The target was a halobacterial output domain-containing protein from Natrialbaceae.

Target sequence: MAQTESVSVQVVRKVADCEGVDPAALQPPLQTVIDTDALDSLFRLGDETTHADGVVEFTYKGYPVTVDSTGRVDVAQPRASNDCTSGETTE

Starting nanobody, numbered sequentially along the chain: QVQLQESGGGLVQAGGSLRLSCAASGGISGINSMGWFRQAPGKEREFVAASPTRYPVTYYADSVRGRFTISRDNAKNTVYLEMNSLKPEDTAVYYCAASSGGLDGVGRIDAYYFWGQGTQVTVSS

All structures, and the effects of all mutations, were predicted computationally rather than measured.

The first variant carried R108L, at a CDR3 arginine with no consistent target contact. It ranked lower than the starting design, which remained the baseline. Leu108 lay against the target's His51, but the binder's Tyr59 lost contact with the target's Leu42, so the new contact may have come at the expense of a more useful one.

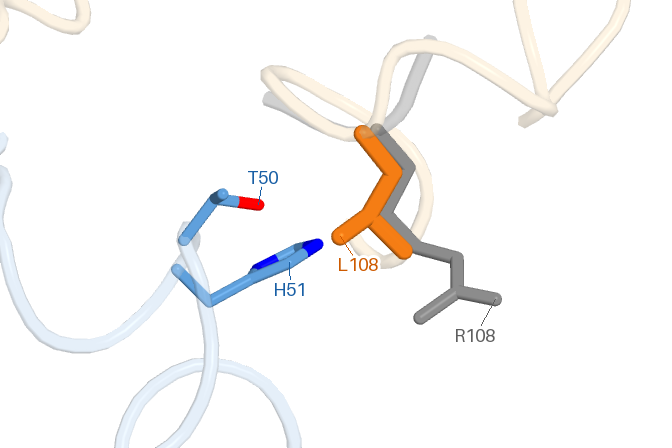
R108L near the target's Thr50 and His51, with the old side chain gray, the new one orange and target residues blue. The close-ups each come from a single predicted structure, whose polar contacts are dashed; the text goes by what most predictions agree on, which may be fewer bonds.

Y55R replaced a CDR2 tyrosine that rested on the target's Val33, Ile34 and Asp35. Predicted affinity rose, and this variant became the baseline. Arg55 still lay against Val33 and hydrogen-bonded to the backbone of the target's Thr32, while the binder's Thr58 gained a hydrogen bond to the backbone of the target's Glu57. A long, flexible hydrogen-bond donor probably suited the exposed carbonyls at the end of the target's helix.

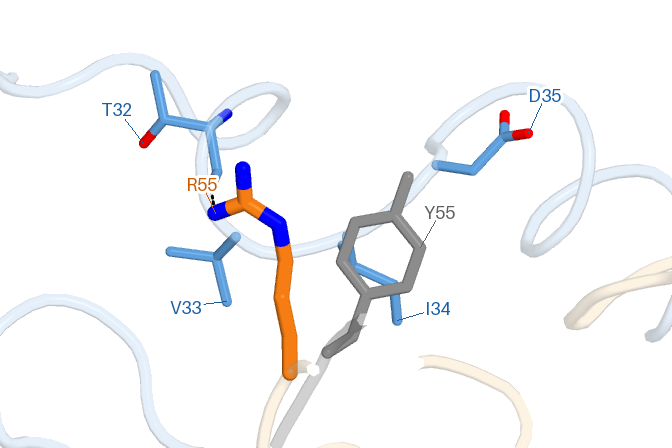
Y55R beside the target's Thr32, Val33, Ile34 and Asp35.

L103F and V106T were combined in CDR3, where Leu103 nestled among the target's Ile34, Ala38, Leu39 and Leu42, and Val106 also touched Leu42. The variant ranked far lower and yielded no reliable binding pose. Phenylalanine may have crowded this hydrophobic patch, or threonine may have been too polar for it.

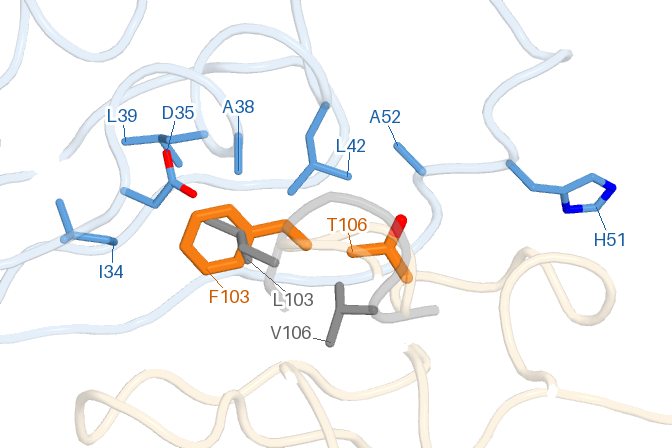
L103F and V106T with nearby target residues, including Ile34, Ala38, Leu39 and Leu42.

The next variant paired Y59I with D104F. Tyr59, in CDR2, lay across the target's Leu42, Gly54, Val55 and Val56 and hydrogen-bonded to the Gly54 backbone; Asp104 touched the target's Ala38. Predicted affinity fell sharply, and the model could not place the binder with confidence. Isoleucine lacks tyrosine's flat ring and hydroxyl, a plausible cause, although Phe104 may have contributed.

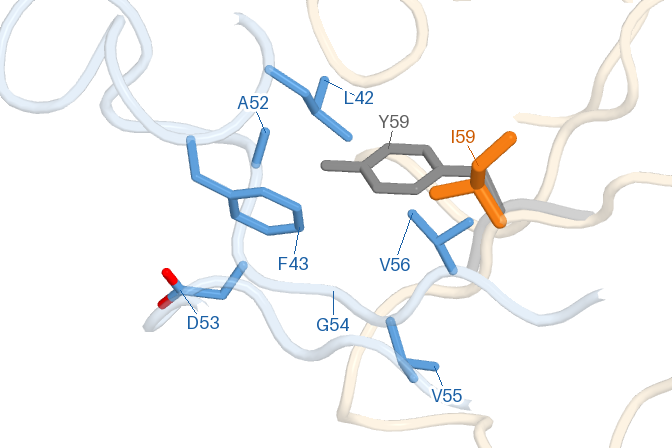
Y59I beside the target's Leu42 and its segment from Ala52 to Val56.

R55Y, which removed the arginine contacting the target's Thr32 and Val33, was tested with S100W, at a CDR3 serine lacking stable contacts. The predicted effect was strongly negative. Tyr55 returned to the target's Val33, Ile34 and Asp35, and Trp100 found no lasting partner. Losing arginine's hydrogen bond probably mattered, and the bulky tryptophan may also have disturbed CDR3.

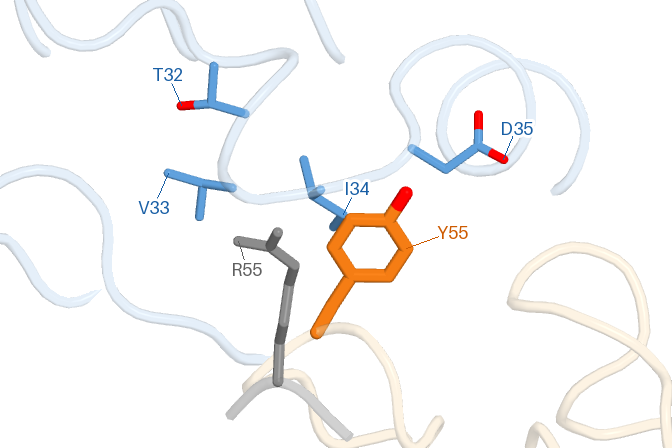
R55Y next to the target's Thr32 through Asp35.

P56I and Y59G both altered CDR2. Pro56 only grazed the target's Glu57, Phe58 and Thr59, whereas Tyr59 spanned the target's Leu42 and the strand from Gly54 to Val56. This variant was predicted to bind much worse, with no dependable pose. Glycine removed the entire aromatic side chain, and both mutations could have loosened the backbone.

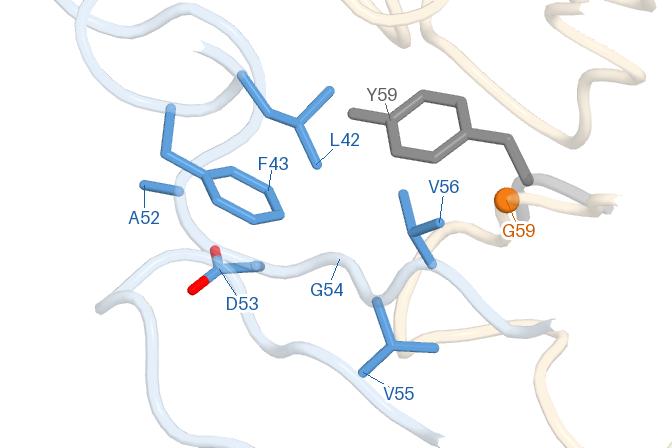
Y59G with target residues including Leu42, Gly54, Val55 and Val56.

D104E lengthened the acidic side chain that rested on the target's Ala38. Predicted affinity was essentially unchanged, and the baseline was kept. Glu104 merely brushed Ala38, suggesting that this contact was peripheral or that either acid served.

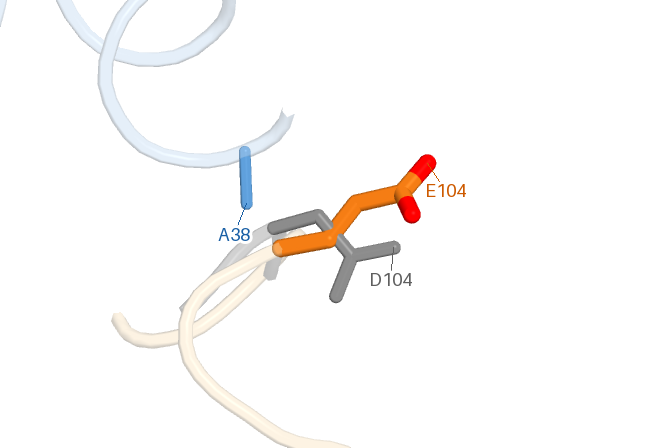
D104E beside the target's Ala38.

R55L was combined with V106I, replacing the arginine at the target's Thr32 and Val33 and the valine at the target's Leu42. The pair ranked far below the baseline. Ile106 still touched Leu42, but Leu55 moved onto the target's Ile34, Asp35 and Ala38. The binder's Val57 exchanged the target's Ile34 for Val56, and the binder's Tyr59 lost both Leu42 and its hydrogen bond to Gly54. The pose had apparently slipped, perhaps because leucine could not reproduce arginine's polar anchoring.

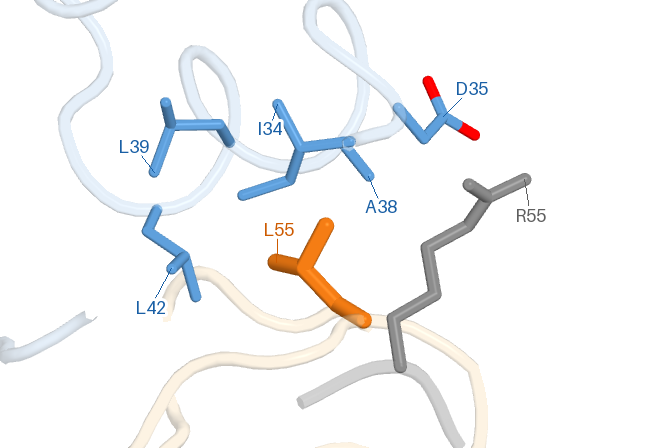
R55L with the old binder laid onto the new pose, near the target's Ile34, Asp35, Ala38, Leu39 and Leu42.

I31L and S33A changed CDR1 residues that had no persistent contact with the target. Predicted affinity decreased greatly, and no trustworthy complex emerged. The contacts did not explain this; an indirect effect on loop shape was possible.

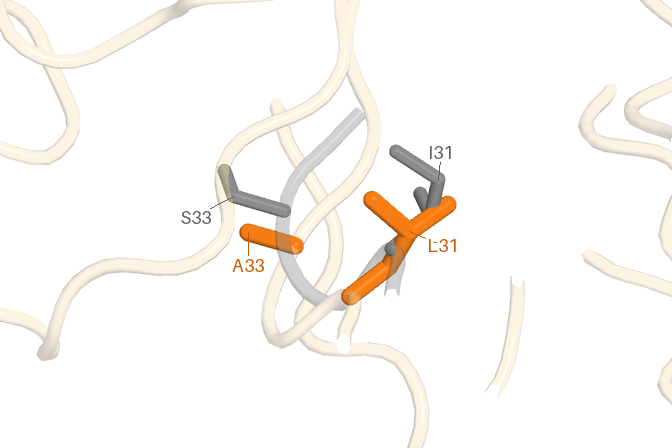
I31L and S33A, with no target residue close enough to draw.

T58V accompanied Y59K. Thr58 paired backbone to backbone with the target's Glu57, and Tyr59 covered the target's Leu42 and Gly54 to Val56. The variant was predicted to bind far worse and had no well-defined pose. Lysine would have put a charge on a largely nonpolar surface, while valine would have lost threonine's hydroxyl.

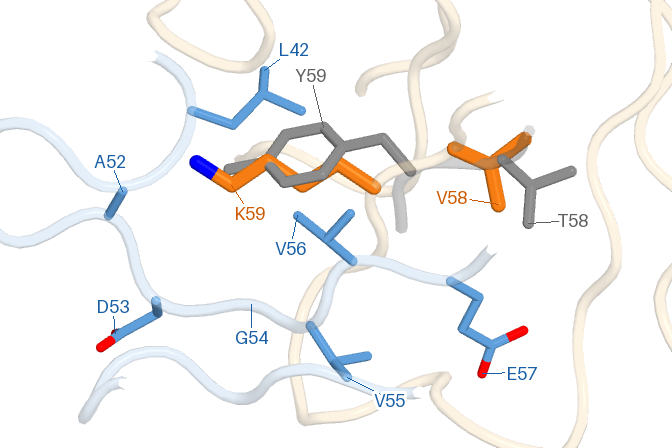
T58V and Y59K with the target's Leu42 and Ala52 through Glu57.

The same two residues, lying along the target's strand from Gly54 to Glu57, were then changed by T58S and Y59P. Again the predicted effect was severely negative, leaving the pose uncertain. Serine was a mild substitution, so proline was the likelier cause, since it removes the aromatic ring and tends to distort strands.

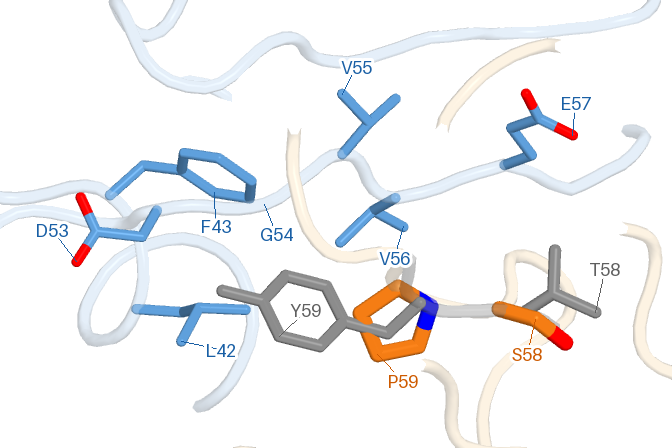
T58S and Y59P laid onto the earlier design's pose, near the target's Leu42 and Asp53 through Glu57.

V57N and T58W replaced the valine seated on the target's Ile34 and Phe58 and the threonine bonded to the target's Glu57. This variant ranked much lower, without a credible docked structure. Polar asparagine was probably a poor match for those hydrophobic partners, though tryptophan's bulk could also have interfered.

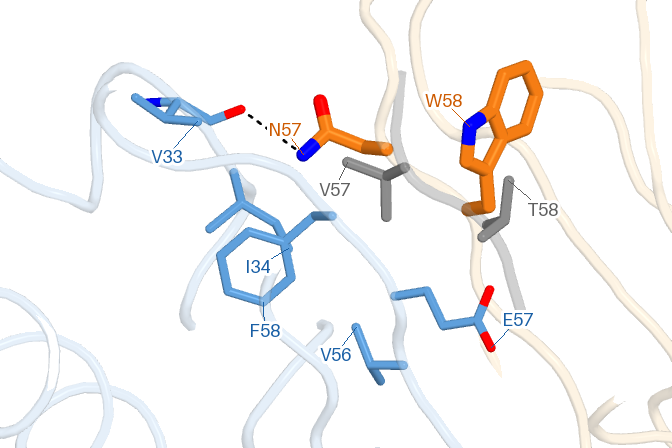
V57N and T58W near the target's Val33, Ile34, Val56, Glu57 and Phe58.

Y59H and L103D altered two residues that shared the target's Leu42, with Tyr59 also reaching the target's strand and Leu103 its Ile34, Ala38 and Leu39. Predicted affinity fell steeply, and the binder's placement was unresolved. Burying aspartate among aliphatic side chains would be costly, and histidine is shorter and more polar than tyrosine.

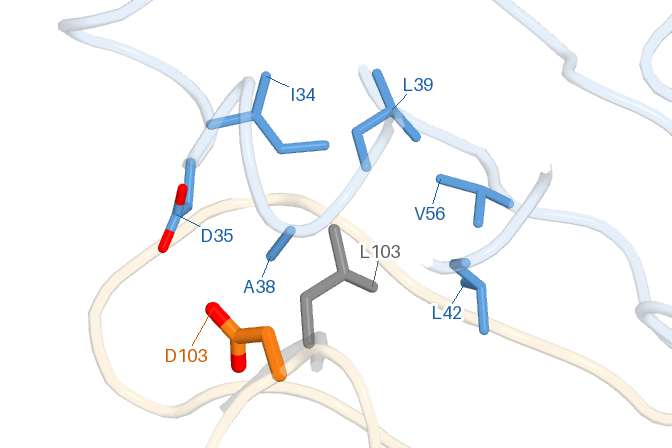
L103D laid onto the earlier design's pose, with target residues including Ile34, Ala38, Leu39 and Leu42.

N32E, at a CDR1 asparagine without regular target contacts, was paired with V106I, at the valine touching the target's Leu42. Predicted affinity increased, and both mutations entered the baseline. Glu32 made no stable contact and Ile106 only skimmed Leu42, but the binder's Arg55 gained a hydrogen bond to the backbone of the target's Gln31. Any benefit seemed indirect and could not be assigned to either mutation.

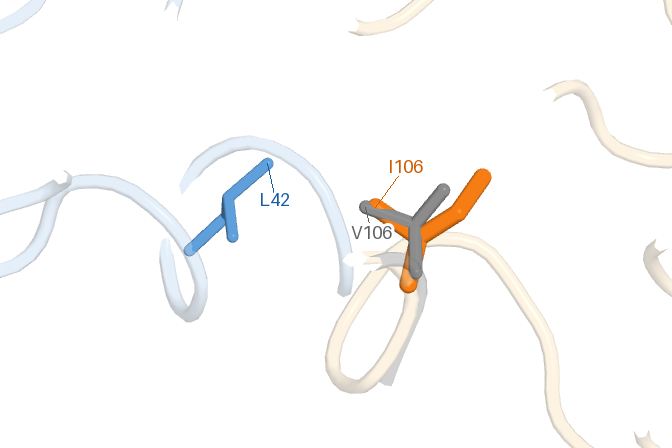
V106I beside the target's Leu42.

R55Y was next combined with I106V. Arg55 now hydrogen-bonded to the backbone of the target's Gln31 and Val33 and lay against Val33, while Ile106 lightly touched the target's Leu42. The variant ranked lower. Tyr55 again rested on the target's Val33, Ile34 and Asp35, and Val106 remained marginal. Loss of arginine's hydrogen bonds was the likelier explanation, consistent with the earlier Y55R result.

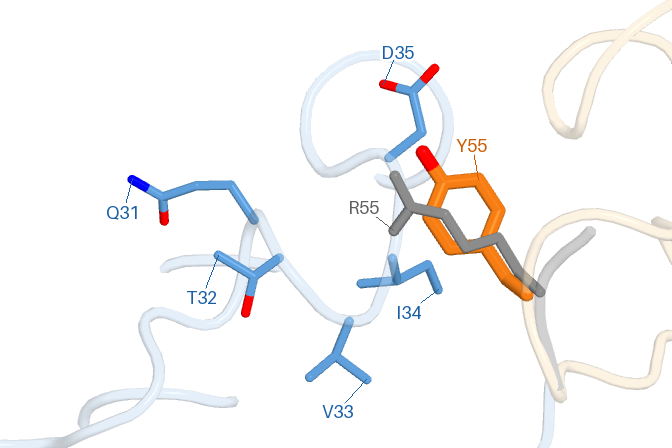
R55Y alongside the target's Gln31 through Asp35.

P52M replaced a CDR2 proline with no sustained target contact, and T58R replaced the threonine bonded to the backbone of the target's Glu57. The predicted effect was positive, and both were retained. Arg58 preserved the backbone pairing and added a salt bridge to Glu57, while Met52 stayed clear of the target. The charge pairing plausibly drove the gain, although it was not tested alone.

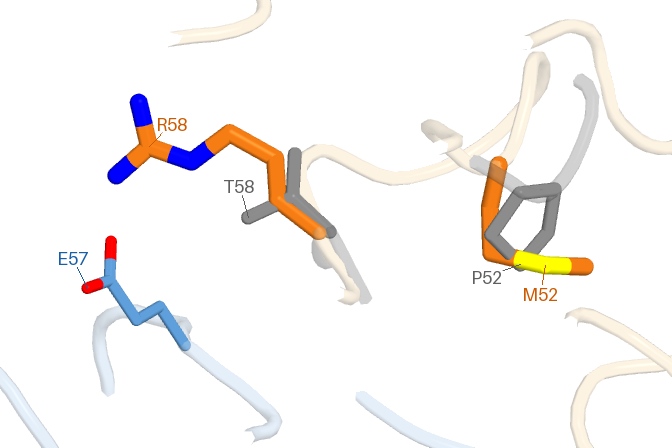
T58R and P52M with the target's Glu57.

This variant was the best overall. It carried N32E, P52M, Y55R, T58R and V106I, ranked far higher than the starting design and had a confidently predicted interface.

Final sequence: QVQLQESGGGLVQAGGSLRLSCAASGGISGIESMGWFRQAPGKEREFVAASMTRRPVRYYADSVRGRFTISRDNAKNTVYLEMNSLKPEDTAVYYCAASSGGLDGIGRIDAYYFWGQGTQVTVSS

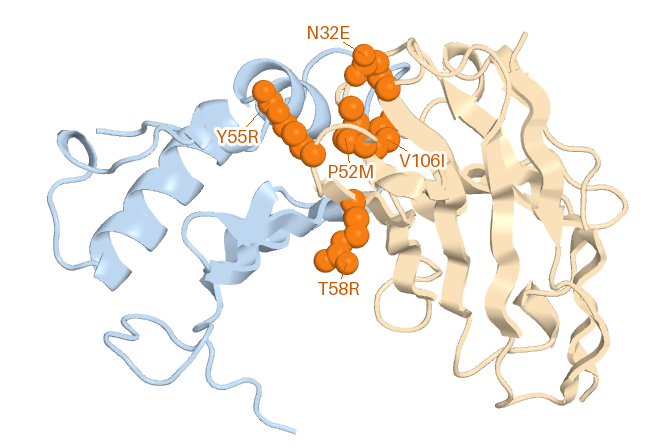
The final complex, with the target pale blue, the binder pale orange and side chains that differ from the start as orange spheres.

Overall, the predictions favored a binder that paired with the target's strand and covered the adjacent hydrophobic patch. The binder's Arg58 and Tyr60 made backbone hydrogen bonds to the target's Glu57 and Val55, respectively, with Arg58 also supplying a complementary charge. In the framework, Asp62 hydrogen-bonded to the target's Ser69 and Arg65 lay against the target's Val55. The patch appeared to suit tyrosine at binder position 59, a small hydrophobic residue at 57 and leucine at 103. Arginine was favored over tyrosine at 55, although only its contact with the target's Val33 persisted in the final model. Position 104 accepted either acid.

The predictions argued against removing Tyr59, placing polar residues at 57 or 103, enlarging Leu103 and introducing proline into the paired strand, though all this evidence came from double mutations. Even conservative CDR1 changes away from the interface could carry a large predicted cost.